Antibody mutations at a charged surface of a bacterial HIT domain protein

The site on this bacterial HIT domain-containing protein posed a problem of mixed chemistry. Acidic and basic side chains lay close together, with a few exposed hydrophobic groups among them. An antibody Fv had to cover the greasy patches while supplying partners for any charges it shielded from water.

Target sequence: MDCIFCKIASGEIKSSFVGENDWFVAFDDINPVAPTHVLVVPRKHMKSLEELAKYDTECMRSFFELVEQIVELKGIKTSGYRLIVNQGSDSGQEVEHLHFHVLGGRKLGRLG

Starting Fv: VH: EVQLVESGGGLVQPGGSLRLSCAASGYKSPFYRIHWVRQAPGKGLEWVGYNFREFDIINYNEKFKGRFTISSDKSKNTAYLQMNSLRAEDTAVYYCSRMLSYSGRDYWGQGTLVTVSS VL: DIQMTQSPSSLSASVGDRVTITCRASQAINYNLAWYQQKPGKAPKLLIYSAKLLQTGVPSRFSGSGSGTDFTLTISSLQPEDFATYYCQEADLVTYTFGQGTKVEIK

The predicted pose of the binder on its target:
Amino acid sequence: MDCIFCKIASGEIKSSFVGENDWFVAFDDINPVAPTHVLVVPRKHMKSLEELAKYDTECMRSFFELVEQIVELKGIKTSGYRLIVNQGSDSGQEVEHLHFHVLGGRKLGRLG
Amino acid sequence: EVQLVESGGGLVQPGGSLRLSCAASGYKSPFYRIHWVRQAPGKGLEWVGYNFREFDIINYNEKFKGRFTISSDKSKNTAYLQMNSLRAEDTAVYYCSRMLSYSGRDYWGQGTLVTVSS
Amino acid sequence: DIQMTQSPSSLSASVGDRVTITCRASQAINYNLAWYQQKPGKAPKLLIYSAKLLQTGVPSRFSGSGSGTDFTLTISSLQPEDFATYYCQEADLVTYTFGQGTKVEIK
Repeated sequence: MDCIFCKIASGEIKSSFVGENDWFVAFDDINPVAPTHVLVVPRKHMKSLEELAKYDTECMRSFFELVEQIVELKGIKTSGYRLIVNQGSDSGQEVEHLHFHVLGGRKLGRLG
Repeated sequence: EVQLVESGGGLVQPGGSLRLSCAASGYKSPFYRIHWVRQAPGKGLEWVGYNFREFDIINYNEKFKGRFTISSDKSKNTAYLQMNSLRAEDTAVYYCSRMLSYSGRDYWGQGTLVTVSS
Repeated sequence: DIQMTQSPSSLSASVGDRVTITCRASQAINYNLAWYQQKPGKAPKLLIYSAKLLQTGVPSRFSGSGSGTDFTLTISSLQPEDFATYYCQEADLVTYTFGQGTKVEIK
């Protein structure tokens, strides 16, 4: 697969790795927009939330557990963070591998 | 429950070969690495390499590349460590392990002893 | 490959002592460090992952700190069951190199 996120999720290439579990891997965004900007990606190449929604409750729980780990490691649990998924062109999505952003470490801008 | 069972250890002469097996069971996710780790008597842990079956990725500690080959049989959920041109310093207990840095527990087999001696 | 260097190679301490073990990586590894405990005749057991996160079921007297290249495992009040060898390990998804180990003996 010639997808940068697939290569990171499999361990084929190194990244600024933050955490992982069976279903997801987390790493720092190379072009961060906040002091904390972490990407959470499924190990399987998926393009959409609809594909992820077909997975069992263990997968879903592991996603939120990984987000909790990230915010604890980054020290933004109390100060606050934003979890974002961009899907489709109006959202500004640039990579077709499904990914979530965890942002924090400063006052964040407006939604939309 | 995740279980890992090594087999195939034994006595072998220098220059010989041996294949170790690691039978894995109890996984709900296909996305796991099976690591090989060895420990010589009275010595520390030494990472050998891993197989990440779902992606057909195999990574080695550079020290072992060429003499040791890691492979798997997807139909049997079994990882293999083929060891060739064995030397006395390869005498060790060999573990297979699933090592996770988060949410899962680490899982280790019981270890299998390989003795390389004349 | 990344080299992991532990200090000290061994130590003796009394029950109740604060014990500190250090680990240095040959290059920056962010928080990608684990600590393991191994007792004689047993497989290793994970204590700390991501440098400072405590694995479930591990007593709170164990803690980890550090990032980048310099990391520390601390046992705040050593107990008799803490006699063991401790290993750090870099875990960057590509390589999983162990340090040489630190043997902790109870005085």

All structures and binding outcomes here were computational estimates, and none was measured. H: and L: mark the antibody's heavy and light chains, and residues without a prefix belong to the target. Numbering runs sequentially along each chain. Each mutant was built on and compared with the best design so far, called the reference.

In the starting model, H:R33 and H:R98 formed salt bridges with E20 and D22, while heavy-chain aromatics lay against W23, R43 and K44. The light chain covered the strand around F17 and reached Q69 and L73 on a helix.

The first mutant combined L:N32Q in CDR-L1 with L:A91V in CDR-L3, and was predicted to leave binding about the same. L:N32 had packed on F17, whereas the longer glutamine only grazed it. L:A91 had been at the fringe of the same ring, and valine found no consistent partner. The added bulk bought no extra packing, and the starting design remained the reference.

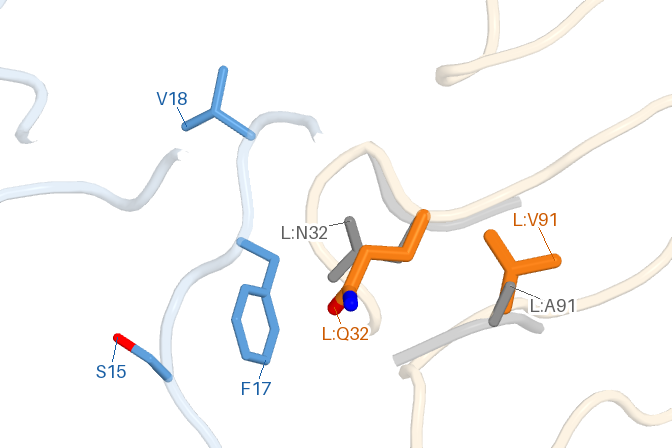
L:N32Q and L:A91V near S15, F17 and V18, with old side chains in gray, new ones in orange and target residues in blue. Only one of the repeated predictions is pictured each time, with dashes for its possible hydrogen bonds; a bond that most other predictions lack is treated as absent in the text.

H:Y102L, in CDR-H3, had a neutral predicted effect. The tyrosine had packed on E20, N21, L66 and Q69 and hydrogen-bonded to the L66 backbone. Leucine, which has no hydroxyl, rested on G19 and E20 instead. The tyrosine's long list of contacts apparently overstated its importance, or the new packing compensated. The mutation was not kept.

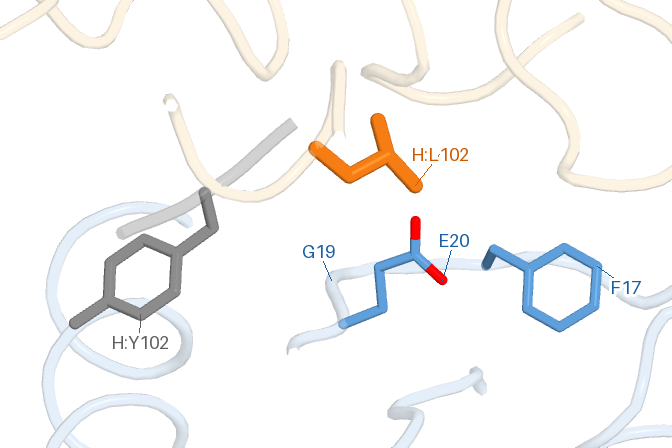
H:Y102L beside F17, G19 and E20, with the old binder superimposed on the new pose.

With L:K52L in CDR-L2, predicted binding was essentially unchanged. The lysine had both packed on L73 and donated a hydrogen bond to its backbone. Leucine retained only the packing, which suggested that a nonpolar contact was sufficient here. The reference kept its lysine.

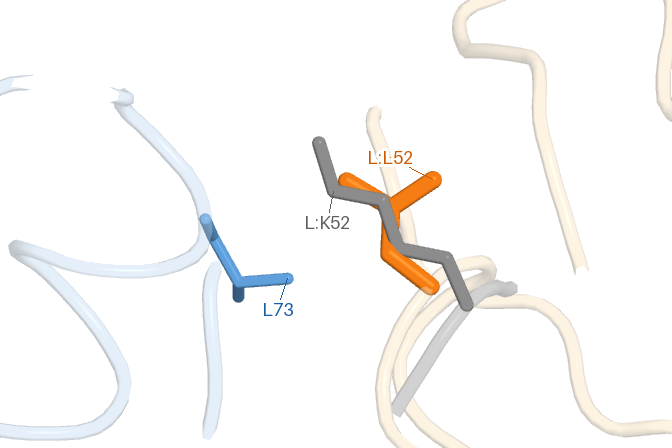
L:K52L next to L73.

H:F31Y, in CDR-H1, was likewise predicted to make little difference. Phenylalanine had lain against W23, R43 and K44, and tyrosine kept the first two. Its hydroxyl gained no hydrogen bond to offset the added polarity, and it was not carried forward.

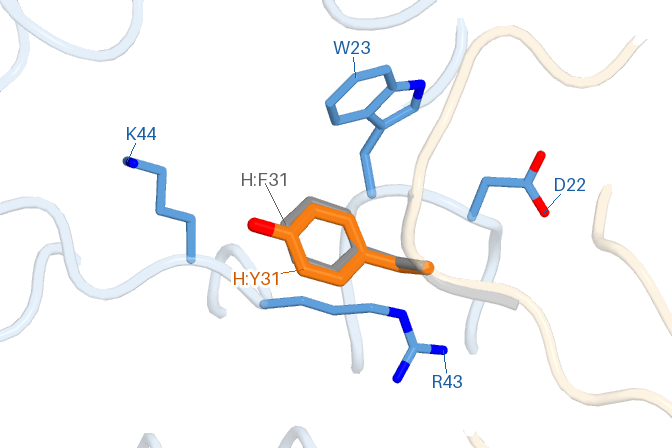
H:F31Y among D22, W23, R43 and K44.

L:L93I, in CDR-L3, was predicted to boost binding. Both isomers packed on F17 and E20, but in the mutant nearby L:Y96 gained a hydrogen bond to E20. Isoleucine branches closer to the backbone and may have settled the loop so that the tyrosine hydroxyl could reach the carboxylate. The gain came despite lost packing of H:F31 on R43, H:F52 on S10 and H:I57 on E12. This mutant became the reference.

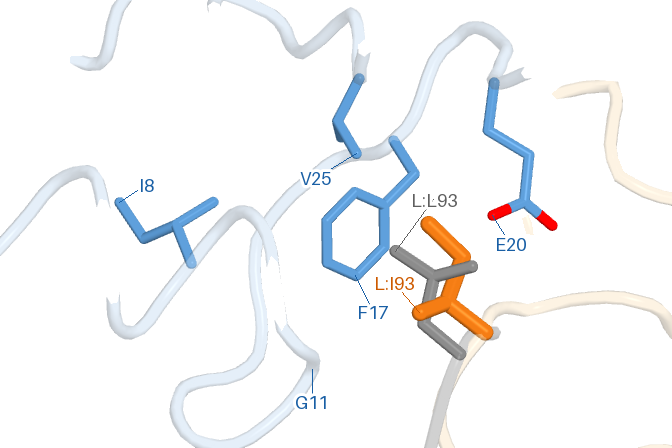
L:L93I with I8, G11, F17, E20 and V25 around it.

Pairing L:Q27R in CDR-L1 with L:V94I in CDR-L3 gave no appreciable change in predicted binding. L:Q27 had only brushed K14, and arginine placed a second positive charge near that lysine. Valine and isoleucine both packed on G11, so the extra carbon reached nothing new. Neither mutation was retained.

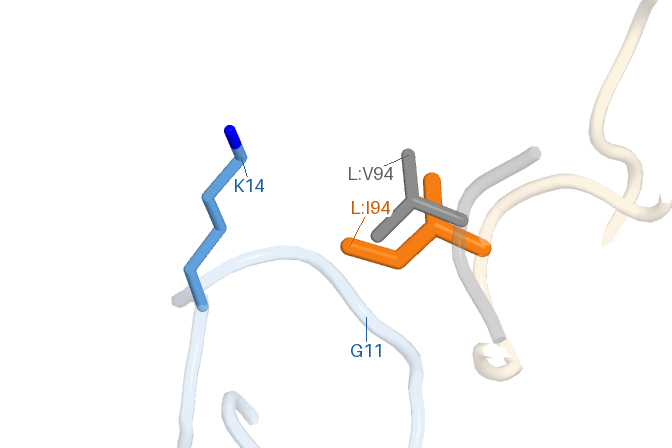
L:V94I near G11 and K14.

H:F31Y was then combined with H:F55Y in CDR-H2, and the predicted effect was neutral. Position H:31 traded W23 for R43 while staying on K44. H:F55 had packed on R43, whereas H:Y55 lay on A9 and S10 and hydrogen-bonded to the R43 backbone. Elsewhere, H:K28 gained a salt bridge to E58, H:S29 bonded to the D22 backbone, and H:F52 moved from R43 to S10, while L:S50 lost its bond to Q69. New polar contacts must repay the cost of shedding water, which may be why this rearrangement brought no net gain. The reference stood.

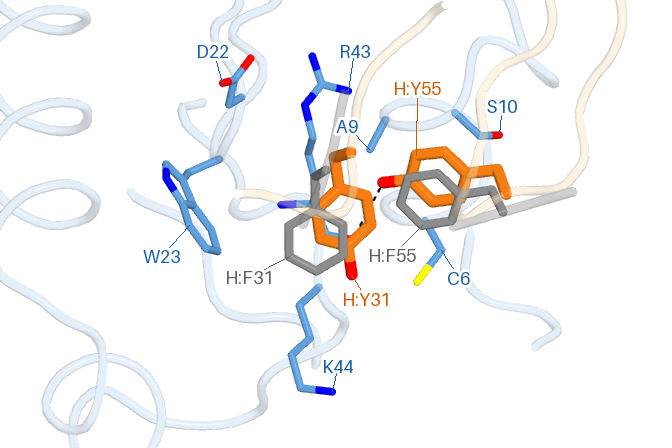
H:F31Y and H:F55Y near A9, S10, W23, R43 and K44.

H:Y102P together with L:N30K in CDR-L1 was predicted to diminish binding. In the current reference H:Y102 packed on N21, E58 and E65, while proline touched N21 and D22. L:N30 had hydrogen-bonded to S16 and the F17 backbone; lysine gave up both bonds for packing on S16 and a salt bridge to D28. The pose shifted, and although H:F31 regained R43, packing was lost between H:F55 and R43, L:N32 and F17, and L:I93 and E20. Either proline's backbone constraint or the loss of the short amide could have been responsible. Both mutations were dropped.

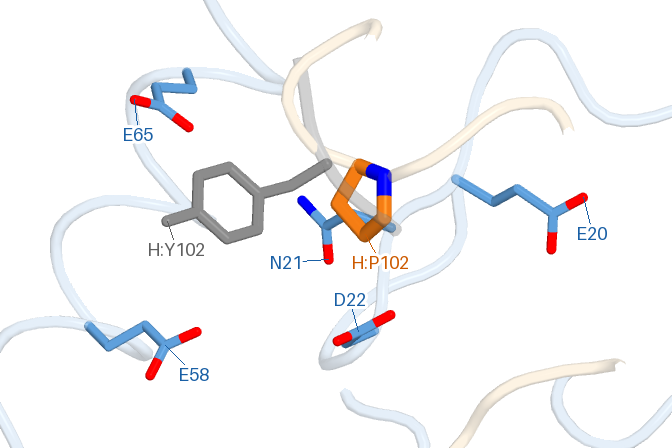
H:Y102P near N21, D22, E58 and E65.

Predicted binding held level with H:P30A in CDR-H1. Proline had packed on W23, and alanine made no lasting contact. The light chain also lost the L:N30 bond to S16, the L:N32 packing on F17 and the L:K52 bond to L73. The contacts did not explain why these losses cost so little. The reference was unchanged.

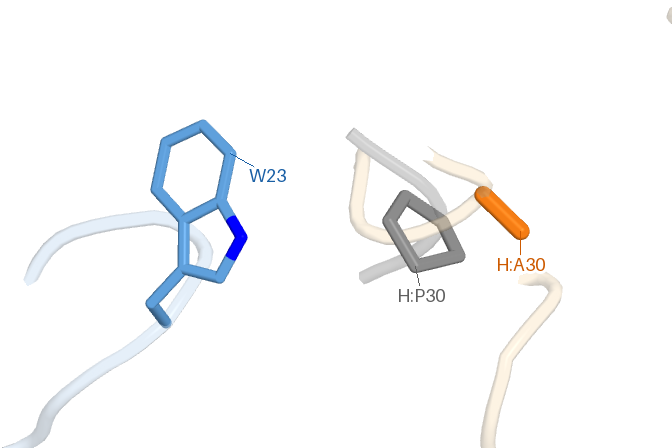
H:P30A beside W23.

For H:R33W in CDR-H1 combined with L:N32K, the predicted effect was strongly negative. H:R33 had formed a salt bridge with E20, despite lying near the positive R43, and L:N32 had packed on F17 and bonded to its backbone. The mutant could not be placed reliably on the target, so its contacts could not be read. Tryptophan could not have replaced the charge pair, and lysine may have fitted poorly against F17, but their shares of the damage were unresolved. The pair was discarded.

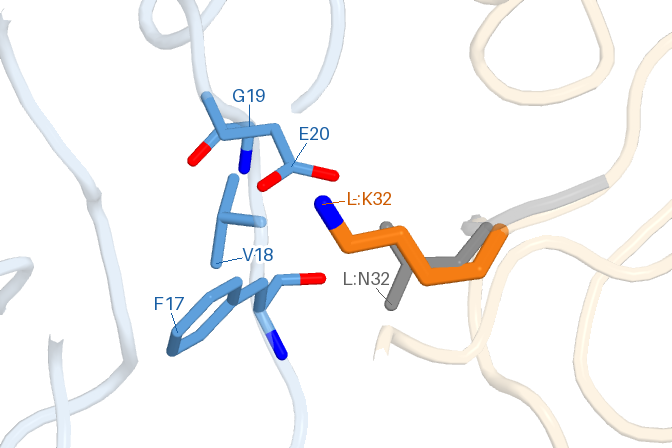
L:N32K with F17, V18, G19 and E20.

The combination of L:K52Y and L:Y96F in CDR-L3 was predicted to diminish binding. L:Y52 kept the packing on L73 but lost lysine's backbone hydrogen bond. L:F96, lacking the hydroxyl, lost the bond to E20 and scarcely reached that residue. H:P30 also came off W23. Since leucine at L:52 had shed the same backbone bond harmlessly, the missing L:Y96 hydroxyl was the likelier cause, although the larger ring at L:52 could have contributed. Neither was kept.

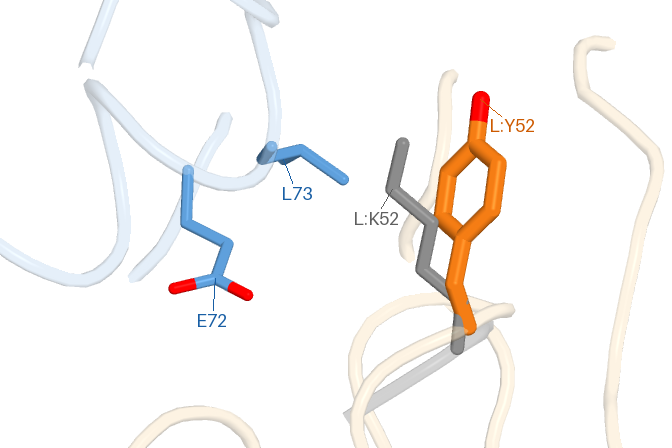
L:K52Y beside E72 and L73.

H:F55Y with H:L100F in CDR-H3 left predicted binding much as it was. H:Y55 again exchanged packing on R43 for a bond to its backbone and contact with A9 and S10. Phenylalanine at H:100 stayed as marginal to E20 and N21 as leucine had been. H:K28 picked up E58, H:S29 the D22 backbone and H:F31 R43, yet the extra contacts once more yielded no advantage, and the reference stayed.

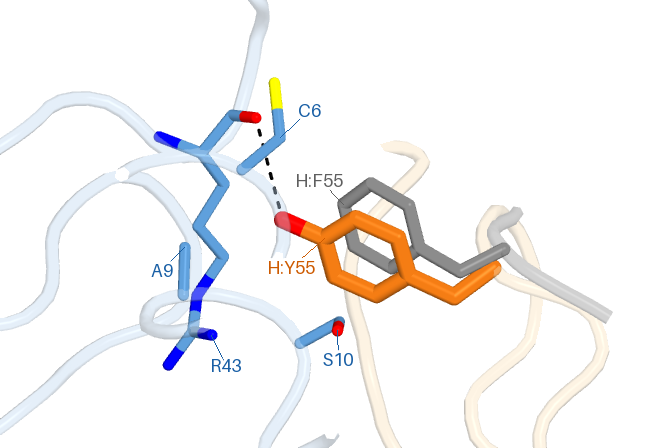
H:F55Y near C6, A9, S10 and R43.

H:R33D alone was predicted to diminish binding sharply. The arginine's salt bridge to E20 was forfeited, and no trustworthy bound pose emerged. Aspartate might have seemed a good neighbor for R43, but it was much shorter and brought negative charge toward E20 and D22. Together with the tryptophan mutant, this suggested that the acidic patch needed a long, positive partner. H:R33 was retained.

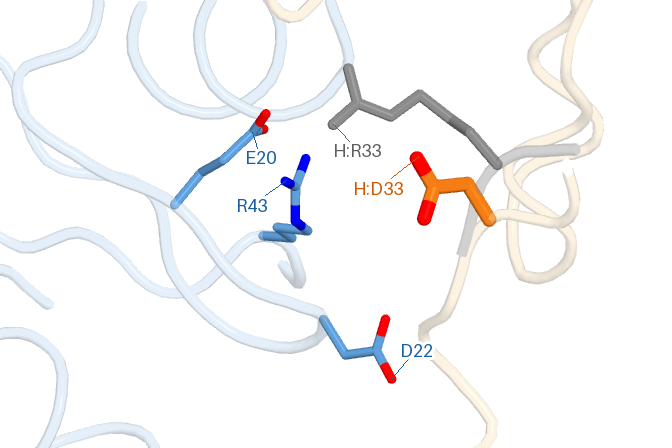
H:R33D with E20, D22 and R43.

The predicted effect of H:F31V together with the framework mutation L:Y49R was positive. H:F31 had packed on W23 and K44, and the smaller valine kept only W23. L:Y49 had skimmed Q69, and arginine had no stable partner. H:R98 gained a salt bridge to E58, while H:P30 left W23 and L:K52 lost its bond to the L73 backbone. A smaller side chain may have let the heavy chain reseat, or the added positive charge may have suited the acidic surface. Neither mutation was tested alone, and both entered the new reference.

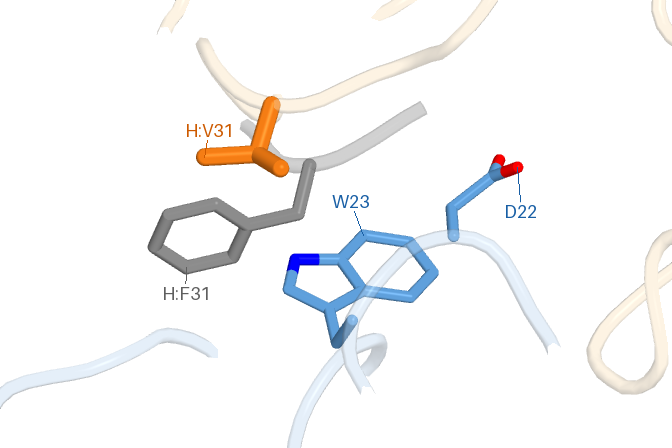
H:F31V beside D22 and W23, with the old binder overlaid on the new pose.

H:F52Y in CDR-H2 plus L:D92W in CDR-L3 was predicted to diminish binding severely. H:F52 had packed on D22 and R43, while L:D92 by now made only glancing contact with F17. The mutant had no dependable pose. A hydroxyl might have crowded the charged cluster, or the bulky indole might have disturbed the loop carrying L:I93 and L:Y96, but neither idea could be checked. The pair was dropped.

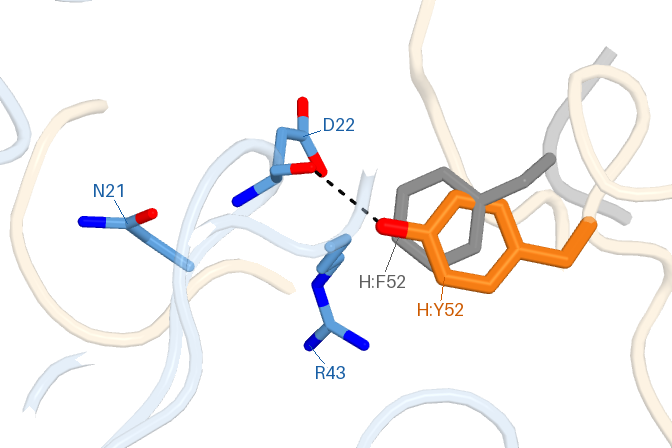
H:F52Y near N21, D22 and R43.

H:S29I in CDR-H1 with L:Y96H had a negative predicted effect. Serine had sat at the edge of W23, D56 and E58, and isoleucine pressed nonpolar bulk against the two carboxylates. L:Y96 had packed on and hydrogen-bonded to E20, which the shorter histidine hardly reached. New salt bridges from H:E54 to K44 and L:D92 to K14, and a restored L:K52 bond to L73, did not compensate. As with L:Y96F, the setback accompanied loss of the E20 bond, though the isoleucine may have shared the blame. The reference was kept.

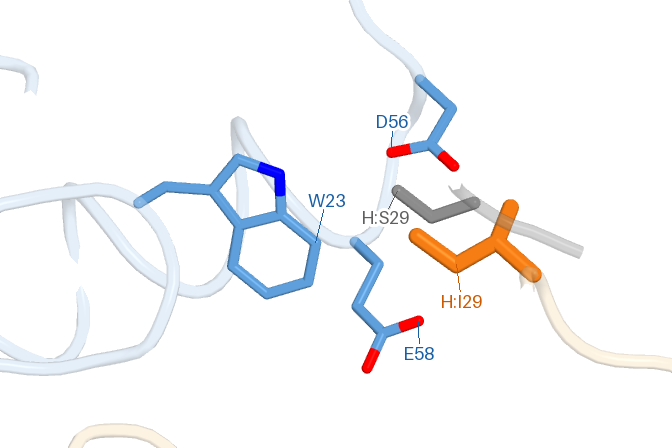
H:S29I near W23, D56 and E58.

The best design overall carried L:L93I, H:F31V and L:Y49R. It was predicted to bind better than the starting Fv, and its interface was modelled with moderate confidence.

Final Fv: VH: EVQLVESGGGLVQPGGSLRLSCAASGYKSPVYRIHWVRQAPGKGLEWVGYNFREFDIINYNEKFKGRFTISSDKSKNTAYLQMNSLRAEDTAVYYCSRMLSYSGRDYWGQGTLVTVSS VL: DIQMTQSPSSLSASVGDRVTITCRASQAINYNLAWYQQKPGKAPKLLIRSAKLLQTGVPSRFSGSGSGTDFTLTISSLQPEDFATYYCQEADIVTYTFGQGTKVEIK

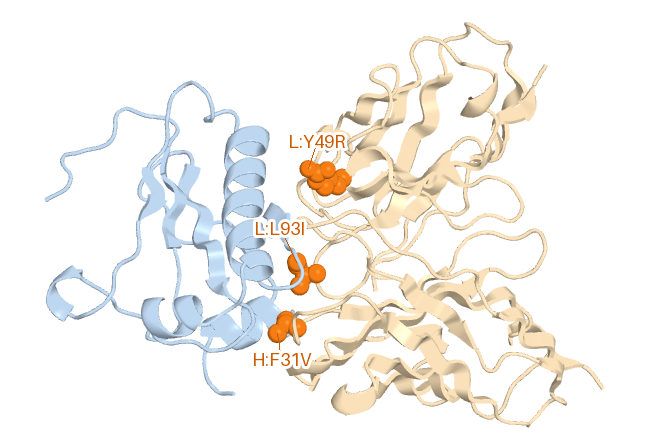
The whole final complex, with the target in pale blue, the binder in pale orange and side chains that differ from the start as orange spheres.

The predictions favored a binder organized around the target's acidic residues. Arginine at H:33 paired with E20 and D22, and arginine at H:98 with D22 and E58. E20 also appeared to want a tyrosine hydroxyl from L:96, with isoleucine at L:93 packed on E20 and F17. Short amides at L:30 and L:32 suited the backbone at F17. Valine at H:31 sufficed to cover W23 alongside L:R49, and phenylalanines at H:52 and H:55 lay against R43. Position L:52 tolerated lysine or leucine against L73.

The clearest thing to avoid was removing the positive charge at H:33, followed by replacing L:Y96. Proline at H:102, lysine at L:30 or L:32, isoleucine at H:29, tyrosine at H:52 or L:52, and tryptophan at L:92 were suspect, though each was seen only in a pair. Extra hydroxyls and salt bridges at the rim did not by themselves boost predicted binding, and the models favored keeping the partners of E20 in place.